Designing a minibinder against a Microviridae nonstructural protein

The target was a nonstructural protein from Microviridae sp., or possibly one domain of it.

Target sequence: MKTILCSIFDIKSGVYTAPSAFMNDATAIRSATILRADPASPMYAHPEDYVLYKIGEFENTDCSITMETPPIPLGKFIEFKVPAAPTAVDPKNENDPRLEEAKS

The site combined an exposed stretch of strand, a neighboring helix and nearby loops, largely nonpolar but edged with charges. The starting binder had 88 residues and met it with three helices.

Starting binder sequence: SAITKEQEKEIKELKKEYNELLKKYGDYYSGNEDLLALAFLAAEFALIDFDEIYEDGEDSEEEVQFFLEQVRQSLAALKKAAEAAAAN

Here is the predicted structure of the unmutated complex.
Amino acid sequence: MKTILCSIFDIKSGVYTAPSAFMNDATAIRSATILRADPASPMYAHPEDYVLYKIGEFENTDCSITMETPPIPLGKFIEFKVPAAPTAVDPKNENDPRLEEAKS
Amino acid sequence: SAITKEQEKEIKELKKEYNELLKKYGDYYSGNEDLLALAFLAAEFALIDFDEIYEDGEDSEEEVQFFLEQVRQSLAALKKAAEAAAAN
Repeated sequence: MKTILCSIFDIKSGVYTAPSAFMNDATAIRSATILRADPASPMYAHPEDYVLYKIGEFENTDCSITMETPPIPLGKFIEFKVPAAPTAVDPKNENDPRLEEAKS
Repeated sequence: SAITKEQEKEIKELKKEYNELLKKYGDYYSGNEDLLALAFLAAEFALIDFDEIYEDGEDSEEEVQFFLEQVRQSLAALKKAAEAAAAN
């Protein structure tokens, strides 16, 4: 099975994260879009400071890596648009979202 | 989806462990820079990546095993980084 390897570059600190494997460029971008939408992640507050890079491909049957030289920018996190999520915006702020709470 | 009941239970437990670590050490993630912050980022990215494979619904057993192992490894690295941070 062949996967792509991606890393997040932090423009402010000048460092790359440990690489993560994805099925293809599209799944990496979708995952990055979700990461941008997570308030716990630094990409939520400062999406302009992070770049998603494709750095290579990994083949798990023989542990071979093909490097991208230079790394290919898939986009800045600010470019990964999250559609407004109507029900996820507020439930934790107001109350516990559990099914059996007094307020549904 | 090729995910088994056992793998589905495991990913739920791994997410629970991640959230417990975030609750205890989340100041490092949001305040950021260090090896611990990078370990949080890698673990969250791996969890999201696994969910994307699951939601696509065309995953194979090989794909589920590969991406679940990526979650296991990233979470193990996060636990180690958190323990090292707590030792100070």

All the structures and outcomes here were computed, so they are plausible predictions that no measurement has checked. Each trial changed the best binder so far, called the template. Swaps always name binder residues.

Trial 1. Glu44→Thr changed a second-helix residue that lay against the target's Leu35 and Asp38. Applied to the template, it was predicted to disfavor binding strongly, and no reliable pose emerged. Although it removed a like-charge pairing with Asp38, threonine may have been too short to cover Leu35, and it suits helices less well.

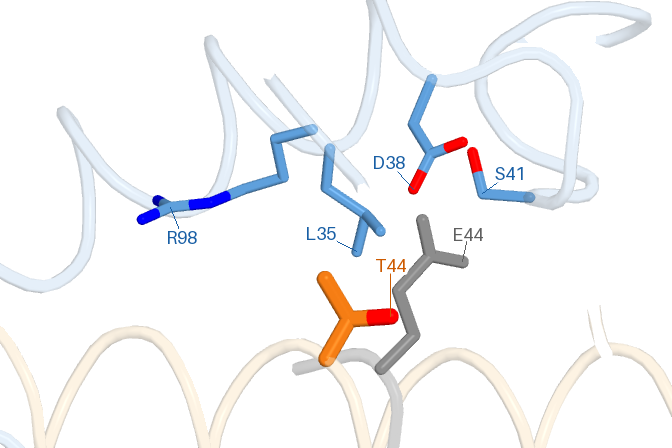
Glu44→Thr is shown near target Leu35 and Asp38, with the old side chain gray, the new one orange and target residues blue. In every panel, a dashed line is a polar contact in that particular model; the discussion ignores those that don't recur across predictions.

Trial 2. Leu41→Val changed a second-helix contact with the target's Ile8, Thr17, Leu35 and Met43. In the third helix, Glu62→Lys, Phe66→Gly and Phe67→Leu replaced residues covering the target's Met1, Thr3, Ala21 to Met23, Phe58 and Asn60. Once these were introduced, the modelled interaction weakened sharply, leaving the placement uncertain. Losing two aromatic rings probably hurt, though no swap was isolated.

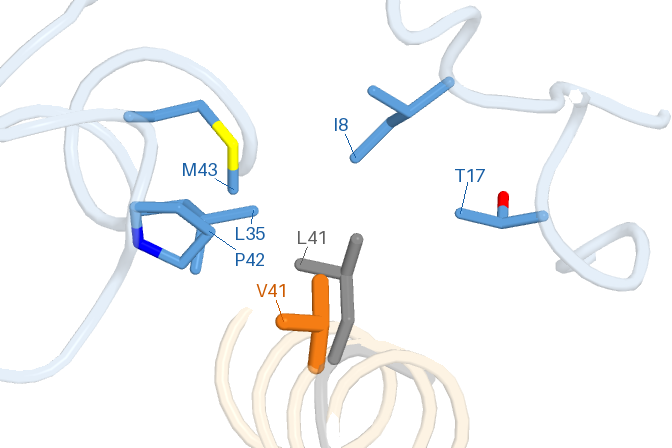
Leu41→Val is overlaid on the template's pose near target Ile8, Thr17, Leu35 and Met43.

Trial 3. Phe45→Ala removed a second-helix ring nestled among the target's Ile8, Phe22, Ser31, Ala32, Leu35 and Leu52. With it came Ile48→Phe, facing target Ser31, Ile34 and Leu35; Glu52→Phe, at a salt bridge to target Arg30; and Phe67→Asn, over the strand. Predicted affinity fell steeply, with no dependable pose. The set may have emptied one nonpolar patch while crowding another.

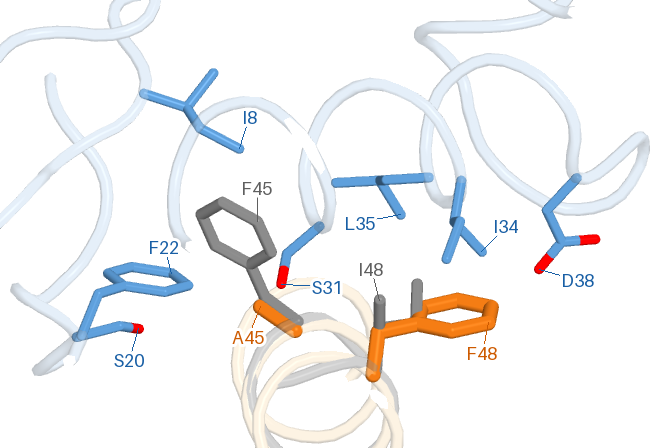
Phe45→Ala and Ile48→Phe are overlaid on the template's pose near target Phe22, Ile34 and Leu35.

Trial 4. Phe45→Tyr and Phe66→Tyr added hydroxyls to the rings by target Phe22 and Phe58, respectively. Asp49→Glu lengthened another contact with target Phe22, and Asn32→Arg replaced a loop residue grazing target Asp10. Together they were predicted to disfavor binding heavily, and the model could not place the binder reliably. Burying hydroxyls without partners is one possible cause.

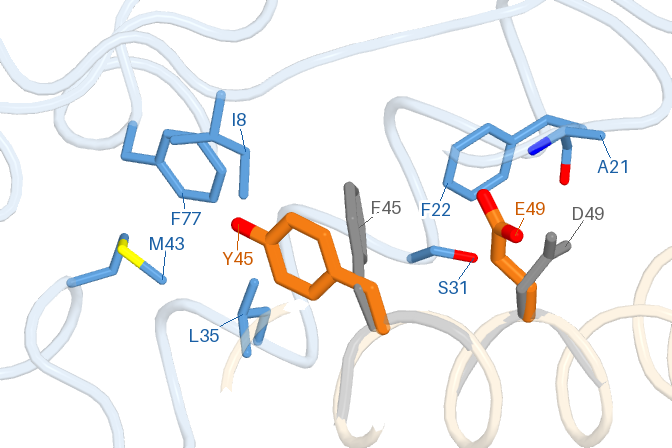
Phe45→Tyr and Asp49→Glu are overlaid on the template's pose near target Ile8, Phe22 and Ser31.

Trial 5. Tyr29→Leu changed a first-helix ring resting on target Ala40, Ser41 and Pro42. Leu41→Asn and Phe45→Leu altered the nonpolar center, and Gln70→Asn shortened a side chain hydrogen-bonded to the backbone of target Ala21. With these in place, the computed interaction became far weaker and its geometry unclear. A polar asparagine among nonpolar neighbors may have contributed.

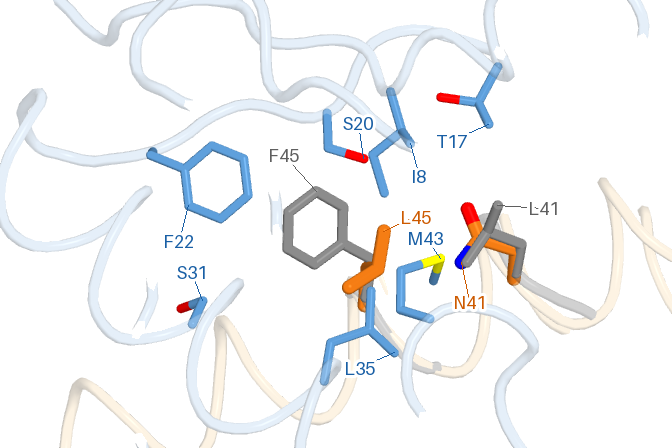
Phe45→Leu and Leu41→Asn are overlaid on the template's pose near target Ile8, Phe22 and Met43.

Trial 6. Leu22→Glu and Tyr29→Phe changed first-helix contacts with the target's Ala40 loop, while Glu44→Arg and Glu52→Asn changed the acids facing target Asp38 and Arg30. Predicted affinity went down. In a shifted pose, binder Arg44 formed a salt bridge with target Asp38, and binder Asn52 a hydrogen bond with target Ser31. The Arg30 bridge disappeared and both first-helix replacements loosened from Ala40, perhaps outweighing those gains.

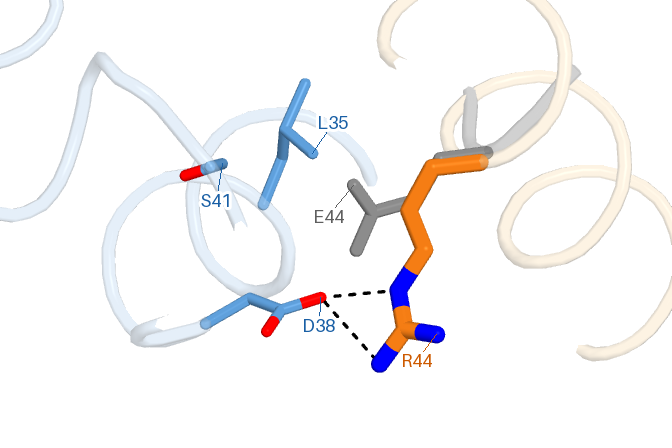
Glu44→Arg is shown near target Leu35, Asp38 and Ser41.

Trial 7. Asp49→Glu, beside target Phe22, came with Asp56→Val, in a loop brushing target Thr27, and Gln70→Leu, at target Ala21. Applied to the template, they were predicted to disfavor binding greatly, and no trustworthy pose remained. Leucine's side chain cannot make glutamine's hydrogen bond, which may explain part of the loss.

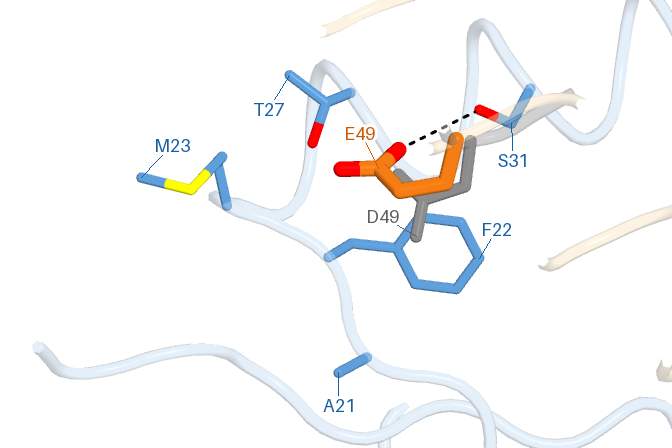
Asp49→Glu is shown near target Phe22, Thr27 and Ser31.

Trial 8. Phe45→Leu came alone, at the central contact with target Ile8, Phe22 and Leu35. Once it was introduced, the modelled interaction weakened drastically and the pose became uncertain. In this template, the smaller side chain apparently could not replace the ring's broad packing.

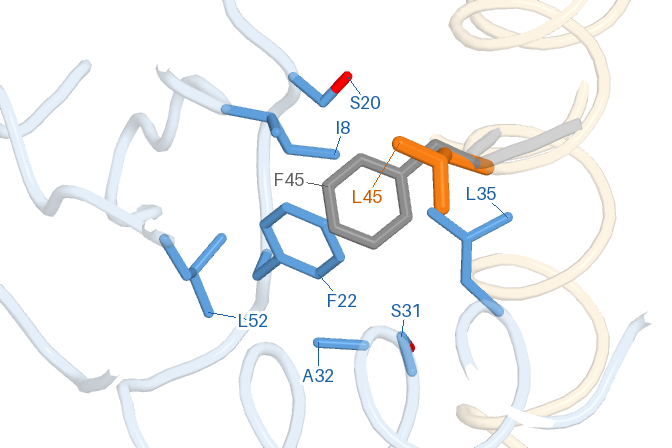
Phe45→Leu is overlaid on the template's pose near target Ile8, Phe22, Ala32 and Leu35.

Trial 9. Tyr29→Asp, Glu44→Lys, Glu52→Asp and Glu62→Arg replaced residues touching the target's Pro42, Asp38, Arg30 and Met1, respectively. Predicted affinity dropped a long way, without a credible pose. Lysine offered Asp38 an opposite charge, but losing the ring over Pro42 may have mattered more.

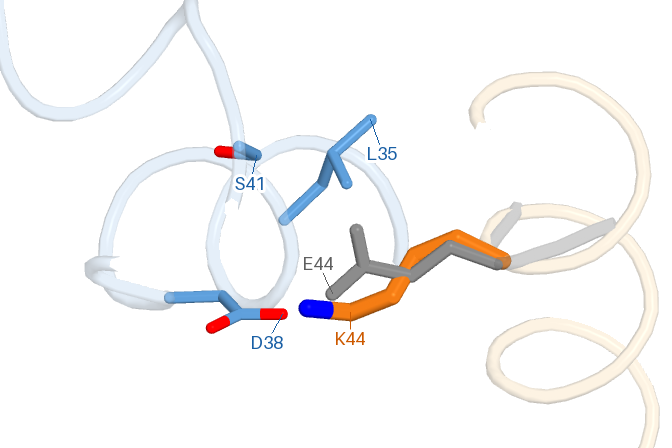
Glu44→Lys is overlaid on the template's pose near target Leu35 and Asp38.

Trial 10. Phe45→Met and Ile48→Thr changed contacts with target Ser31 and Leu35, while Glu63→Tyr and Phe67→Leu changed third-helix contacts with target Met23. The combination was predicted to disfavor binding strongly and gave no settled pose. Shrinking several nonpolar side chains at once plausibly loosened the fit.

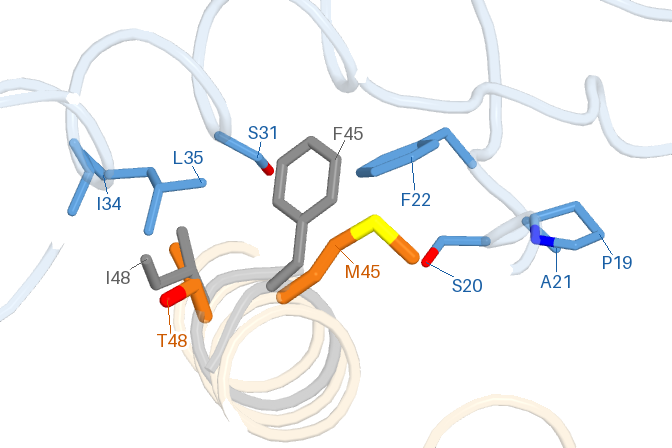
Phe45→Met and Ile48→Thr are overlaid on the template's pose near target Phe22, Ile34 and Leu35.

Trial 11. Leu41→Met altered the contact with target Met43, Asp49→Trp and Phe67→Tyr enlarged residues beside target Phe22, and Glu52→Gly removed target Arg30's partner. After these swaps, the computed interaction was much weaker and the binder's position doubtful. Crowding around Phe22 or a helix loosened by glycine could have been responsible.

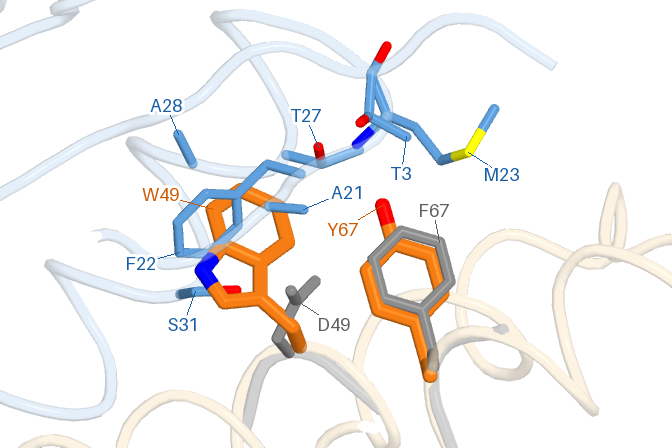
Asp49→Trp and Phe67→Tyr are overlaid on the template's pose near target Ala21, Phe22 and Met23.

Trial 12. Tyr29→Val, Asp49→Leu and Glu52→Trp replaced residues touching target Pro42, Phe22 and Arg30, respectively. Predicted affinity went far down, and no reliable pose was found. Valine may have covered too little of the loop, or tryptophan may have been too bulky.

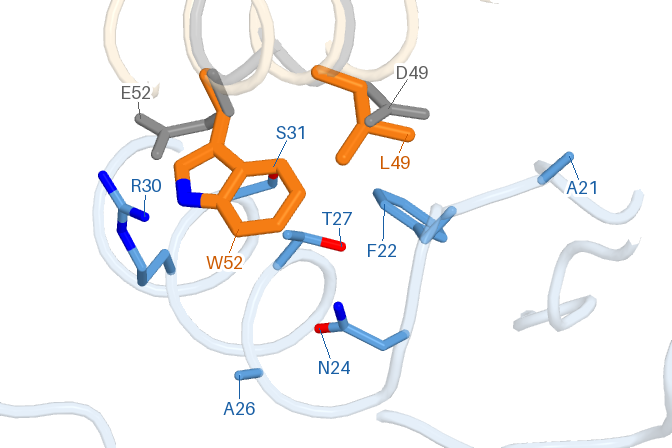
Glu52→Trp and Asp49→Leu are overlaid on the template's pose near target Phe22, Thr27 and Arg30.

Trial 13. Leu41→Ile reshaped the side chain touching target Ile8, Thr17, Leu35 and Met43. Applied to the template, it was predicted to favor binding, and this variant became the template. The pose shifted: isoleucine kept Thr17 and Met43, left Ile8 and Leu35, and reached target Pro42, while binder Leu38 gained target Val15. The same bulk, differently branched, seemingly let the helix sit better.

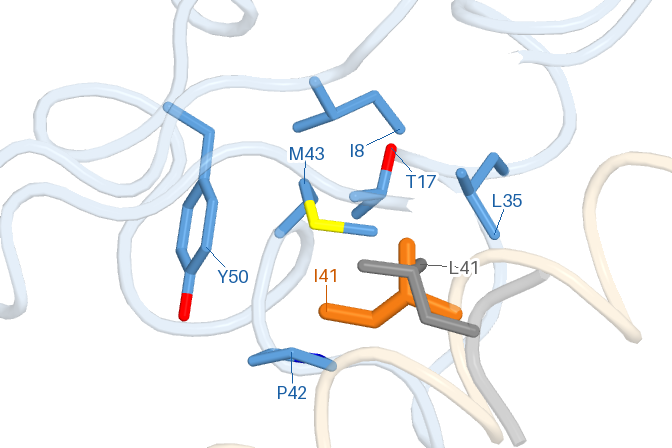
Leu41→Ile is shown near target Thr17, Pro42 and Met43.

Trial 14. Lys24→Glu changed a first-helix residue with no lasting target contact. Leu38→Asn faced target Val15 and Thr17, Asp49→Asn faced target Phe22, and Glu52→Leu faced target Arg30 and Ile34. Once these were introduced, the modelled interaction strengthened, and all were carried forward. Binder Asn38 kept only Thr17, Asn49 kept Phe22, and Leu52 gave up the salt bridge but lay along target Arg30, Ser31 and Ile34. Less charge beside nonpolar surface may have helped, though no single swap can be credited.

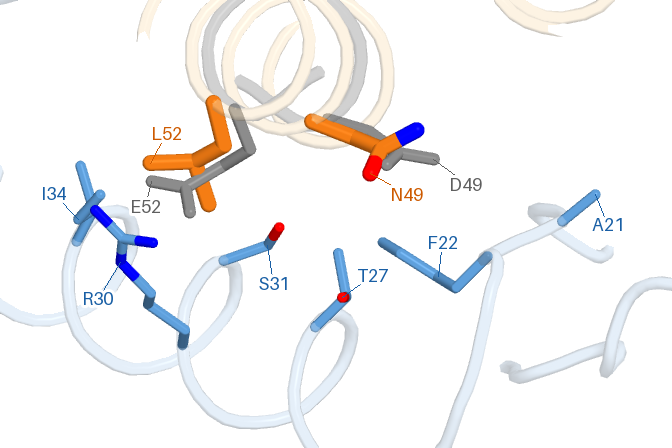
Glu52→Leu and Asp49→Asn are shown near target Phe22, Arg30, Ser31 and Ile34.

Trial 15. Lys15→Arg and Tyr18→Asn changed first-helix residues without steady target contacts, while Phe45→Gln and Asn49→Tyr changed two that touched target Phe22. Predicted affinity fell sharply, with no convincing pose. A polar amide in the nonpolar center was a likely contributor.

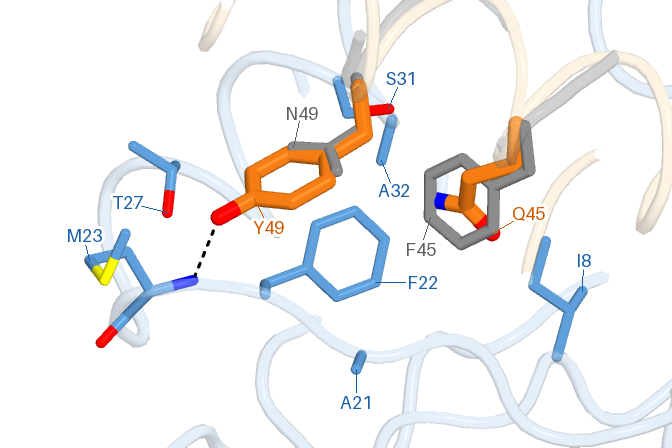
Phe45→Gln and Asn49→Tyr are shown near target Ile8, Phe22 and Ser31.

Trial 16. Asn32→Gly changed a loop residue now without steady target contact, Asp34→Ile a second-helix residue skimming target Ser13, and Phe45→Leu the central ring by target Phe22. Together they were predicted to favor binding and entered the template. In a shifted pose, binder Gly32 grazed target Pro42, Ile34 settled on target Ser13, and Leu45 touched target Phe22, Ser31 and Leu35. Binder Ser30 gained a backbone hydrogen bond with target Ala40, while binder Ile41 left Pro42. Phe45→Leu alone had fared badly in trial 8, so its accommodation here probably depended on the accompanying or inherited swaps.

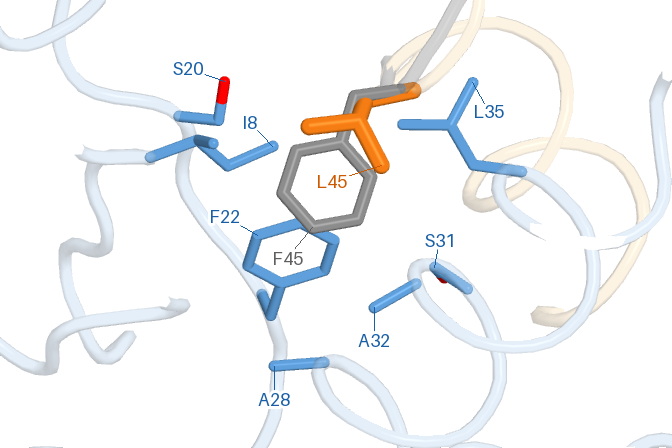
Phe45→Leu is shown near target Phe22, Ser31 and Leu35.

Trial 17. Leu36→Val shortened a second-helix residue that had no consistent target contact. With it introduced, the modelled interaction persisted essentially unaltered, and the template stayed. Valine made no contact either. Binder Ser30 lost its backbone bond to target Ala40, suggesting that the bond mattered little.

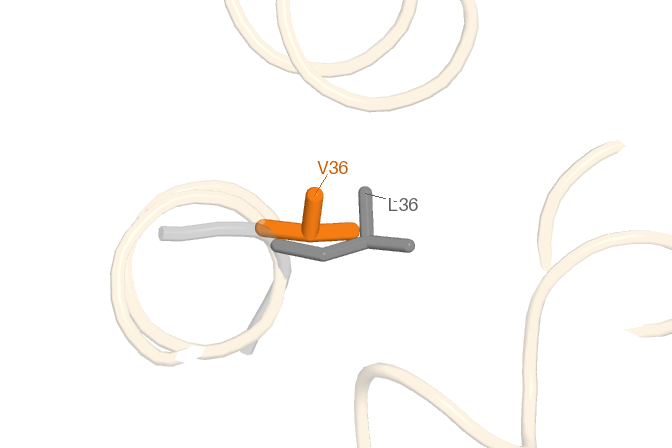
Leu36→Val is shown with no target residue close enough to draw.

Trial 18. Asn19→Tyr replaced a hydrogen-bonding partner of target Lys92 and Glu94. Tyr29→Phe and Ser30→Trp faced the target's Ala40 loop, and Tyr54→Ile faced target Leu99. Predicted affinity stayed about level, so the template was kept. Of the new residues, only Phe29 held a contact, with target Pro42. Elsewhere, binder Ile41 regained Pro42 and Ile53 met target Met23, while Leu22 left target Ala40 and Leu45 left target Leu35. The contacts do not readily explain why so many losses cost so little.

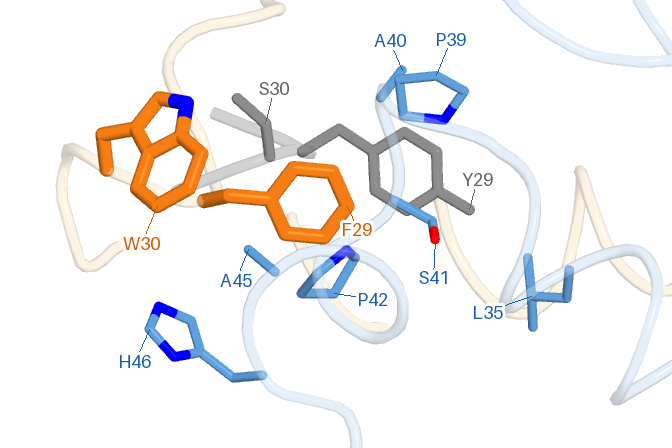
Tyr29→Phe and Ser30→Trp are shown near target Ala40, Ser41 and Pro42.

The best design was the one from trial 16, carrying Lys24→Glu, Asn32→Gly, Asp34→Ile, Leu38→Asn, Leu41→Ile, Phe45→Leu, Asp49→Asn and Glu52→Leu. Its interface was confidently modelled, and it was predicted to bind far better than the start.

Final binder sequence: SAITKEQEKEIKELKKEYNELLKEYGDYYSGGEILLANAFIAAELALINFDLIYEDGEDSEEEVQFFLEQVRQSLAALKKAAEAAAAN

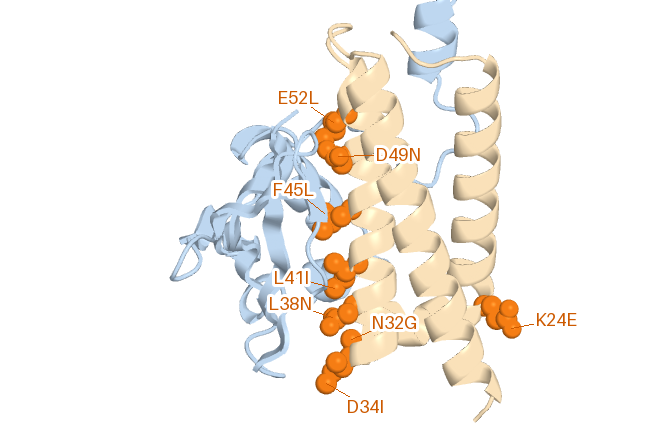
The final complex is shown with the target pale blue, the binder pale orange and the side chains that differ from the start as orange spheres.

For this target, the predictions favored a nonpolar stripe along the binder's second helix: Ile41 against target Thr17 and Met43, with Leu45, Ile48 and Leu52 covering target Phe22 and the helix from Arg30 to Leu35. Only Leu41→Ile was shown to help by itself, and position 45 took phenylalanine or leucine depending on context. Every improved design kept binder Phe66 and Phe67 over the target's strands, Gln70 for the backbone of target Ala21, and Tyr29 on target Pro42.

At the rim, the predictions favored keeping binder Glu44 despite its like-charged neighbor, and they accepted a small amide at binder position 49. Binder Glu55 ended up supplying the salt bridge to target Arg30. The late contacts with the target's tail, around Lys92 to Leu99, appeared at least partly dispensable.

The predictions argued against threonine at binder position 44 and, from grouped swaps only, against polar or tiny residues at 41 and 45, bulky rings at 49 and 52, and removing the third helix's aromatics.